Nanobody substitutions against a PemK/MazF family toxin

This site asks a binder to cover hydrophobic side chains spread over helices, strands and loops while satisfying the polar groups that lie among them. The target is a type II toxin-antitoxin system PemK/MazF family toxin from Nonomuraea. All structures and binding outcomes here are computed predictions, and none is an experimental measurement.

Target sequence: MRVIQGEIWLADLGDPTGREQGFRRPVLVVSNDGFNTATPVKIVVPLTTTNRGWDNHISVSCDGTGLEKPSWAMVEHVRSVSAQRFTRRIGIAPDEVVREIIDWLTDAL

Starting nanobody: DVQLVESGGGLVQPGGSLRLSCAASESISRSFYMAWYRQGPGEQRELVAVIIGKSNTHYADSVKGRFTISRDNAKNMVYLLMSNLRPEDTAVYYCNRGGEDPWGQGTQVTVSS

Predicted complex (target, then binder):
Amino acid sequence: MRVIQGEIWLADLGDPTGREQGFRRPVLVVSNDGFNTATPVKIVVPLTTTNRGWDNHISVSCDGTGLEKPSWAMVEHVRSVSAQRFTRRIGIAPDEVVREIIDWLTDAL
Amino acid sequence: DVQLVESGGGLVQPGGSLRLSCAASESISRSFYMAWYRQGPGEQRELVAVIIGKSNTHYADSVKGRFTISRDNAKNMVYLLMSNLRPEDTAVYYCNRGGEDPWGQGTQVTVSS
Repeated sequence: MRVIQGEIWLADLGDPTGREQGFRRPVLVVSNDGFNTATPVKIVVPLTTTNRGWDNHISVSCDGTGLEKPSWAMVEHVRSVSAQRFTRRIGIAPDEVVREIIDWLTDAL
Repeated sequence: DVQLVESGGGLVQPGGSLRLSCAASESISRSFYMAWYRQGPGEQRELVAVIIGKSNTHYADSVKGRFTISRDNAKNMVYLLMSNLRPEDTAVYYCNRGGEDPWGQGTQVTVSS
């Protein structure tokens, strides 16, 4: 399965052995293509439709991205996720949005 | 321009420990993630560990509980502490961001009785 930086996927973030299959949410892939090709996990940022107004929640427009509602990337929740947990490709975010998210991740170091 | 320099490998007995170091330029070491890979004889390079941000880590199943990745952003260093080493850990070890950077020479780890 090919996964590209900037793609938005619906991912099952629940415990594989757990009982709750309803922990699905959109995630945005921030790892680069070399990493994505070479590894079974992807580095992702989960999306929410709740605007909390926090500086580290980056706006992701539903226009042109495949999302049904305006969303926000929760940078503080960046994590690795096995590609086996990806259930459906939703779309792709614009490069400028991806760069803004990566800039926030880099600045938090 | 050398961007990534791995060191700390060597010959060690089974059950032993080693600490690998990766010296990186500031532009590489300030990436929001860094990883260690290894390549055994005749094998493909495989992910060993990744650190995301300061302390969010992921490990290959074969090394969980034995290896620890860490970073020191002030020194532009990434580390891999390897304990309870096994012969199957024998490989050349590399640090990188999934091929985003030119690969270094690596550091050879040999686990042999």

Numbering runs sequentially along each chain, with no antibody scheme. Target residues are labelled as such, and all others are the nanobody's. The starting design is the first running best.

The first mutant changes N to D at position 56, in CDR2, and predicted binding is stronger. N56 hydrogen bonds to the backbone of target V78, whereas D56 only grazes target V78, R79 and S80. Attraction to the arginine's positive charge may explain the gain, though no salt bridge appears. D56 is carried forward.

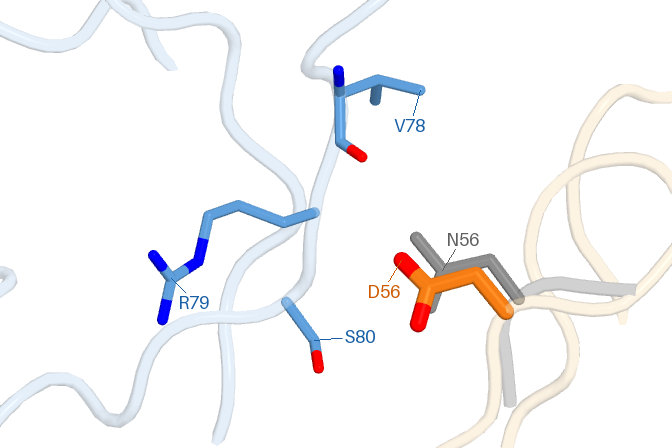
N to D at position 56, with the old side chain gray, the new one orange, and target V78, R79 and S80 blue. Only one of the repeated predictions is pictured each time, with dashes for its possible hydrogen bonds; the text counts only contacts that most of the models share.

With Y to T at position 33, D to L at 56 and G to V at 98, the modelled interface deteriorates sharply. Y33, in CDR1, lies against target S31, F35 and I43 and hydrogen bonds to target N32, a span that threonine is probably too short to cover. The mutant has no reliable placement, however, so no single cause can be assigned.

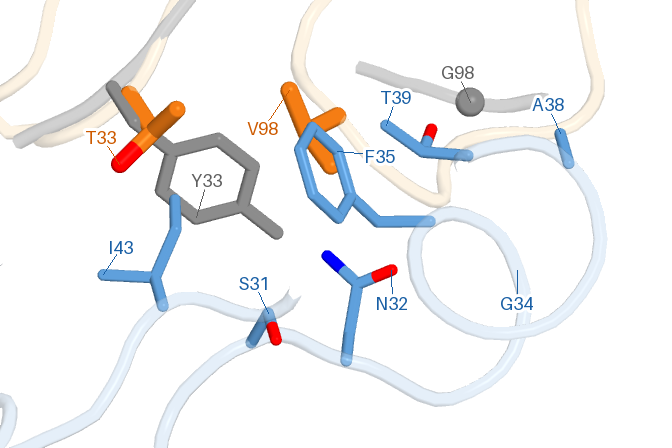
Y to T at position 33 and G to V at 98, overlaid on the earlier pose near target N32, F35 and I43.

Changing V to F at position 50, in CDR2, makes predicted binding far weaker. V50 rests against target F35, and with F50 no dependable complex emerges. The space probably suits a compact side chain better than a ring.

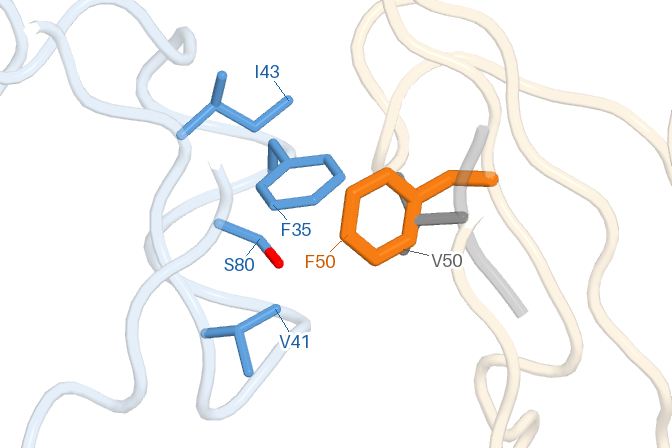
V to F at position 50, with target F35, V41, I43 and S80.

Pairing G to L at position 53 with E to T at 100 is expected to enhance affinity. In CDR2, G53 only brushes target L109, while L53 settles against target V78 and L105. In CDR3, T100 gives up E100's packing against target N32 and its hydrogen bond to the backbone of target G34. The added side chain at 53 may outweigh that loss, but neither substitution is isolated. Both enter the running best.

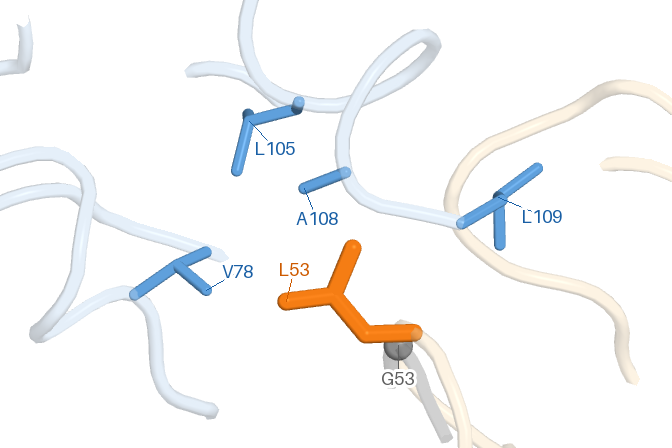
G to L at position 53, with target V78, L105, A108 and L109.

For F to W at position 32, L to V at 53 and K to L at 54, the predicted effect is strongly negative. F32, in CDR1, fits against target V30, I102 and L105, and the larger W32 trades target I102 for I43. V53 leaves target V78 for A108 and L109, while L54 loosens the contact K54 makes with target L109. Hydrophobicity alone seems insufficient without the matching shape.

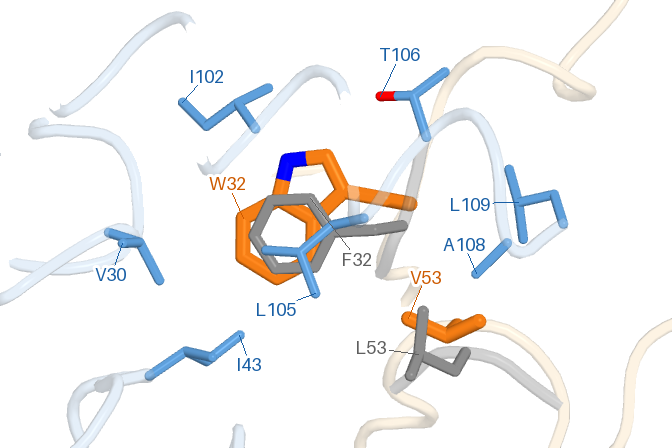
F to W at position 32 and L to V at 53, with target V30, I43, I102, L105 and L109.

The next mutant carries G to V at position 98 and G to I at 99, and predicted binding is much weaker. G98 forms a backbone-to-backbone hydrogen bond with target F35, and G99 skims target G34 and F35. The mutant cannot be placed with confidence. Branched side chains plausibly prevent such a close approach by CDR3.

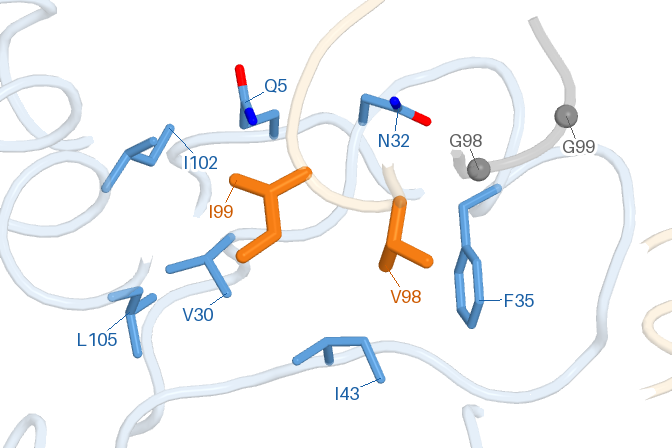
G to V at position 98 and G to I at 99, with target residues including N32 and F35.

With Y to F at position 33 alone, the modelled interface deteriorates greatly. The ring still meets target F35 and I43, but packing against target S31 and the hydrogen bonds to target N32 disappear. V50 also leaves target F35, while framework Y37 gains target T39. In this background, the hydroxyl appears to be an important partner for target N32.

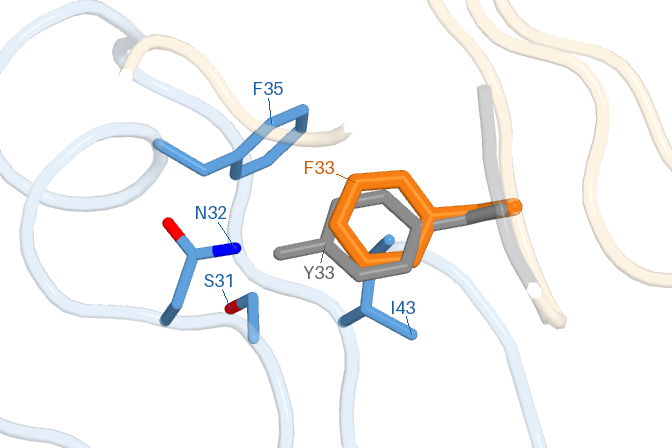
Y to F at position 33, with target S31, N32, F35 and I43.

Combining F to V at position 32, V to I at 50 and D to E at 56 is expected to reduce affinity. V32 keeps target L105 but no longer fits against target V30 or I102. I50 still meets target F35 and E56 stays peripheral, so the missing ring may contribute, though it is not tested alone.

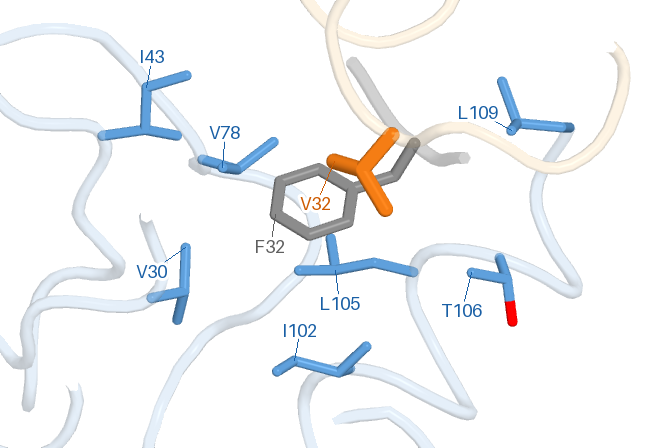
F to V at position 32, with target residues including V30, I102 and L105.

After F to L at position 32, I to R at 52 and T to S at 100, predicted binding is far weaker. I52, in CDR2, nestles among target I43, V78, R79 and S80, where arginine would bring extra length and a like charge beside target R79. That is only a possible explanation, since no trustworthy pose results.

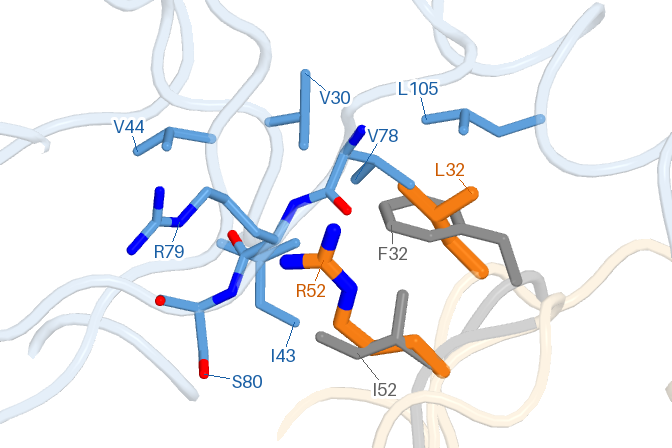
F to L at position 32 and I to R at 52, overlaid on the earlier pose near target V30, I43, V78 and R79.

Substituting R to S at position 30, K to S at 54 and G to K at 98 has a large negative predicted effect. R30 lightly touches target T106 and L109, and K54 leans on the latter. Serines could shed those contacts and lysine could disturb the backbone bond at 98, but the mutant's placement is too uncertain to tell.

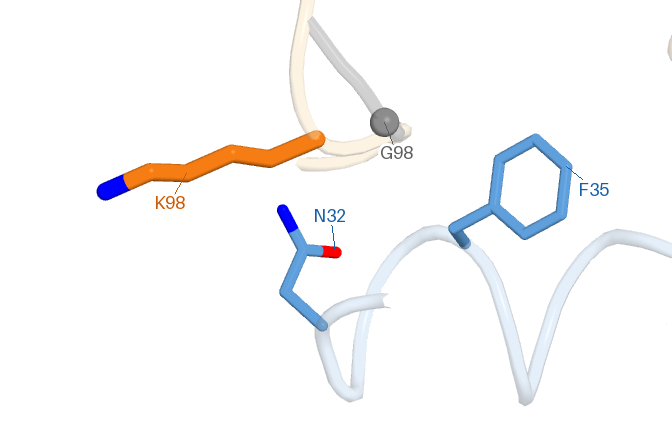
G to K at position 98, overlaid on the earlier pose near target N32 and F35.

Together, I to T at position 52, L to P at 53 and G to L at 98 are expected to reduce affinity greatly. I52 and L53 both cover target V78. Threonine offers less hydrophobic surface, proline may reshape CDR2, and leucine may crowd target F35, but without a reliable pose these remain guesses.

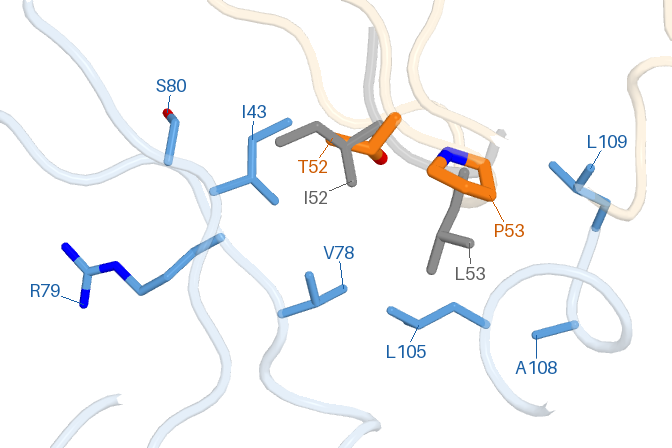
I to T at position 52 and L to P at 53, overlaid on the earlier pose near target I43, V78, R79 and L105.

With Y to F at position 33, H to Y at 58 and T to E at 100, the modelled interface improves. F33 loses tyrosine's hydrogen bonds but stays against target S31, F35 and I43. The restored E100 packs against target N32 and hydrogen bonds to it, while Y58, in CDR2, covers target V41 as histidine does. Since F33 alone fares badly, its companions matter, perhaps because E100 takes over as the partner of target N32. This mutant becomes the running best.

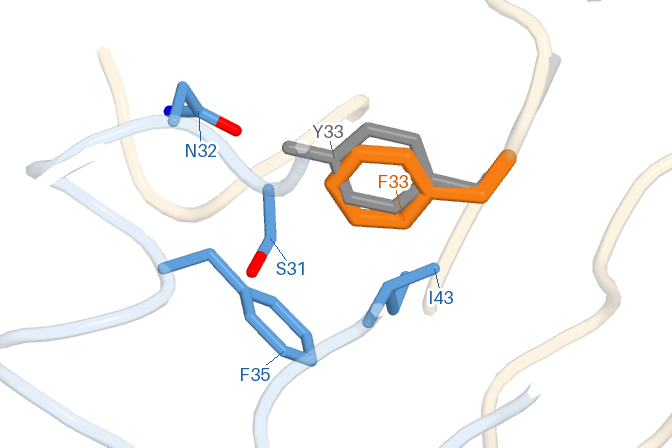
Y to F at position 33, beside target S31, N32, F35 and I43.

A mutant with S to M at position 29, F to L at 33 and G to L at 98 shows much weaker predicted binding. Position 29 only grazes target L109 either way, and L33 no longer lies against target S31. L98 presses on target N32 and F35 but lacks the backbone hydrogen bonds that G98 makes to both, so side-chain contact may be a poor replacement for them.

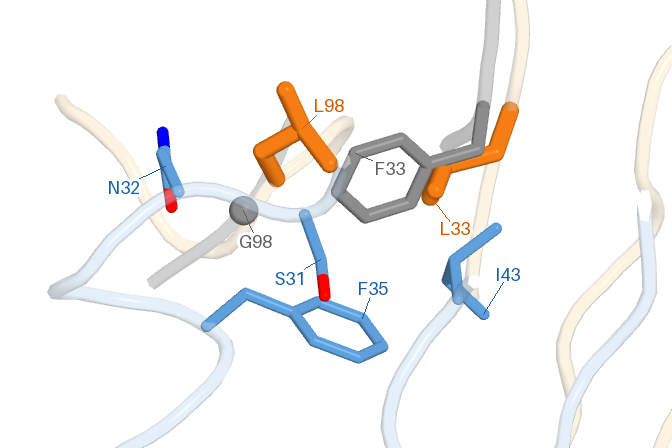
F to L at position 33 and G to L at 98, with target S31, N32, F35 and I43.

Changing S to D at position 31, in CDR1, leaves predicted binding about the same. Both side chains merely brush target L109, so the new charge probably faces solvent. The running best keeps S31.

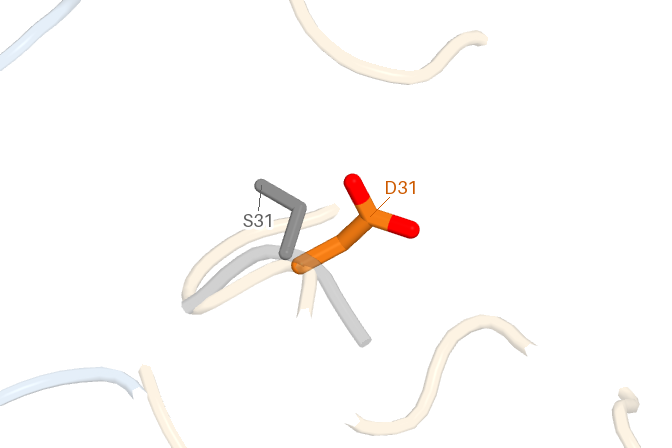
S to D at position 31, with no target residue near enough to be drawn.

For F to Y at position 33 with G to R at 98, the modelled interface deteriorates severely. Y33 regains its hydrogen bonds to target N32, but E100 loses its own. R98 rests against target N32 without either of glycine's backbone bonds. The arginine may displace CDR3, although the two substitutions are not separated.

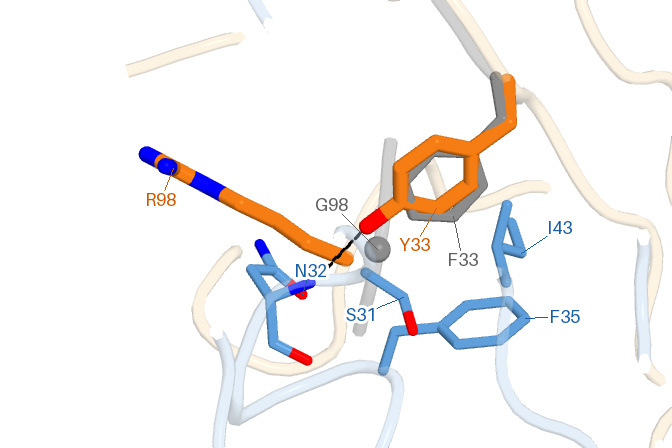
F to Y at position 33 and G to R at 98, with target S31, N32, F35 and I43.

With S to N at position 31, Y to H at 58 and G to N at 99, the predicted effect is strongly negative. N31 stays at the rim, H58 keeps target V41 and adds target S80, and N99 sits more closely against target G34 than glycine does. These contacts do not explain the loss.

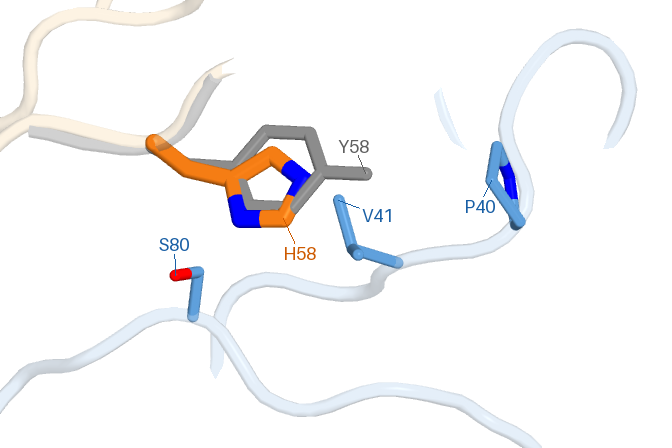
Y to H at position 58, with target P40, V41 and S80.

On its own, Y to G at position 58 is expected to reduce affinity sharply. Tyrosine covers target V41, whereas glycine makes only glancing contact with target S80. Uncovering that valine probably costs hydrophobic burial, and glycine may also loosen the backbone.

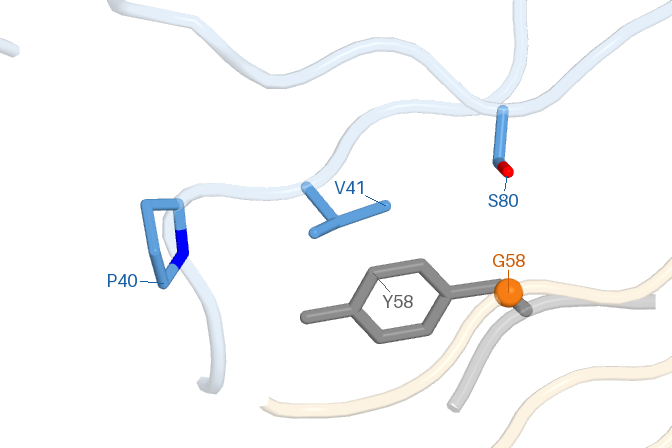
Y to G at position 58, with target P40, V41 and S80.

After L to T at position 53, predicted binding is essentially unchanged. L53 fits against target V78 and L105, while T53 only skims those two and target L109. Leucine's close packing therefore seems dispensable, and may not be what drives the earlier gain from L53 with T100. L53 stays in the running best.

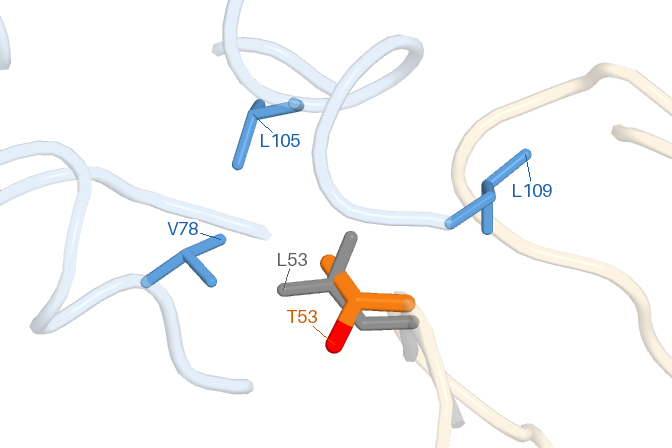
L to T at position 53, with target V78, L105 and L109.

The overall best design differs from the start by Y to F at position 33, G to L at 53, N to D at 56 and H to Y at 58. Its predicted binding is far stronger than that of the starting nanobody, and its interface is modelled with moderate confidence.

Final nanobody: DVQLVESGGGLVQPGGSLRLSCAASESISRSFFMAWYRQGPGEQRELVAVIILKSDTYYADSVKGRFTISRDNAKNMVYLLMSNLRPEDTAVYYCNRGGEDPWGQGTQVTVSS

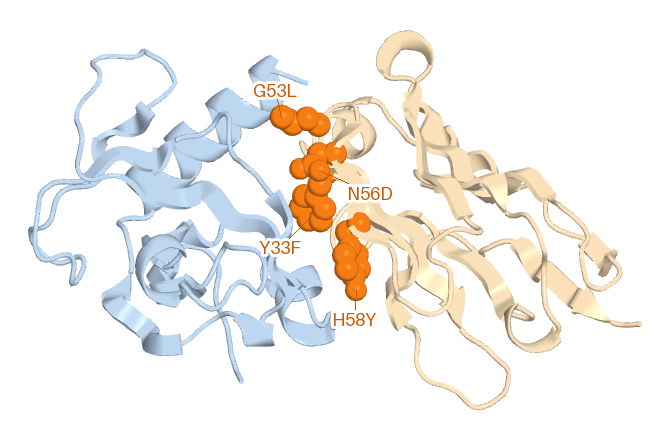
The whole final complex, with the target pale blue, the nanobody pale orange, and side chains that differ from the start as orange spheres.

The predictions favor a closely fitted hydrophobic face built from CDR1 and CDR2. They prefer phenylalanine at 32 against target V30, I102 and L105, an aromatic ring at 33 against target F35 and I43, a compact valine at 50 beside target F35, isoleucine at 52 between target I43 and V78, and tyrosine at 58 over target V41. Aspartate is favored over asparagine at 56, near target R79. Position 53 accepts leucine or threonine, and position 31 serine or aspartate.

The predictions also favor a side chain that hydrogen bonds to target N32, either Y33 or, when 33 is phenylalanine, E100. Glycine at 98 lets the CDR3 backbone bond to target N32 and F35. Every mutant that replaces G98 or G99 has far weaker predicted binding, although each carries other substitutions too. The changes to avoid, by these predictions, are adding bulk at those glycines, placing a ring at 50, stripping the side chain from 58 and leaving target N32 without a polar partner.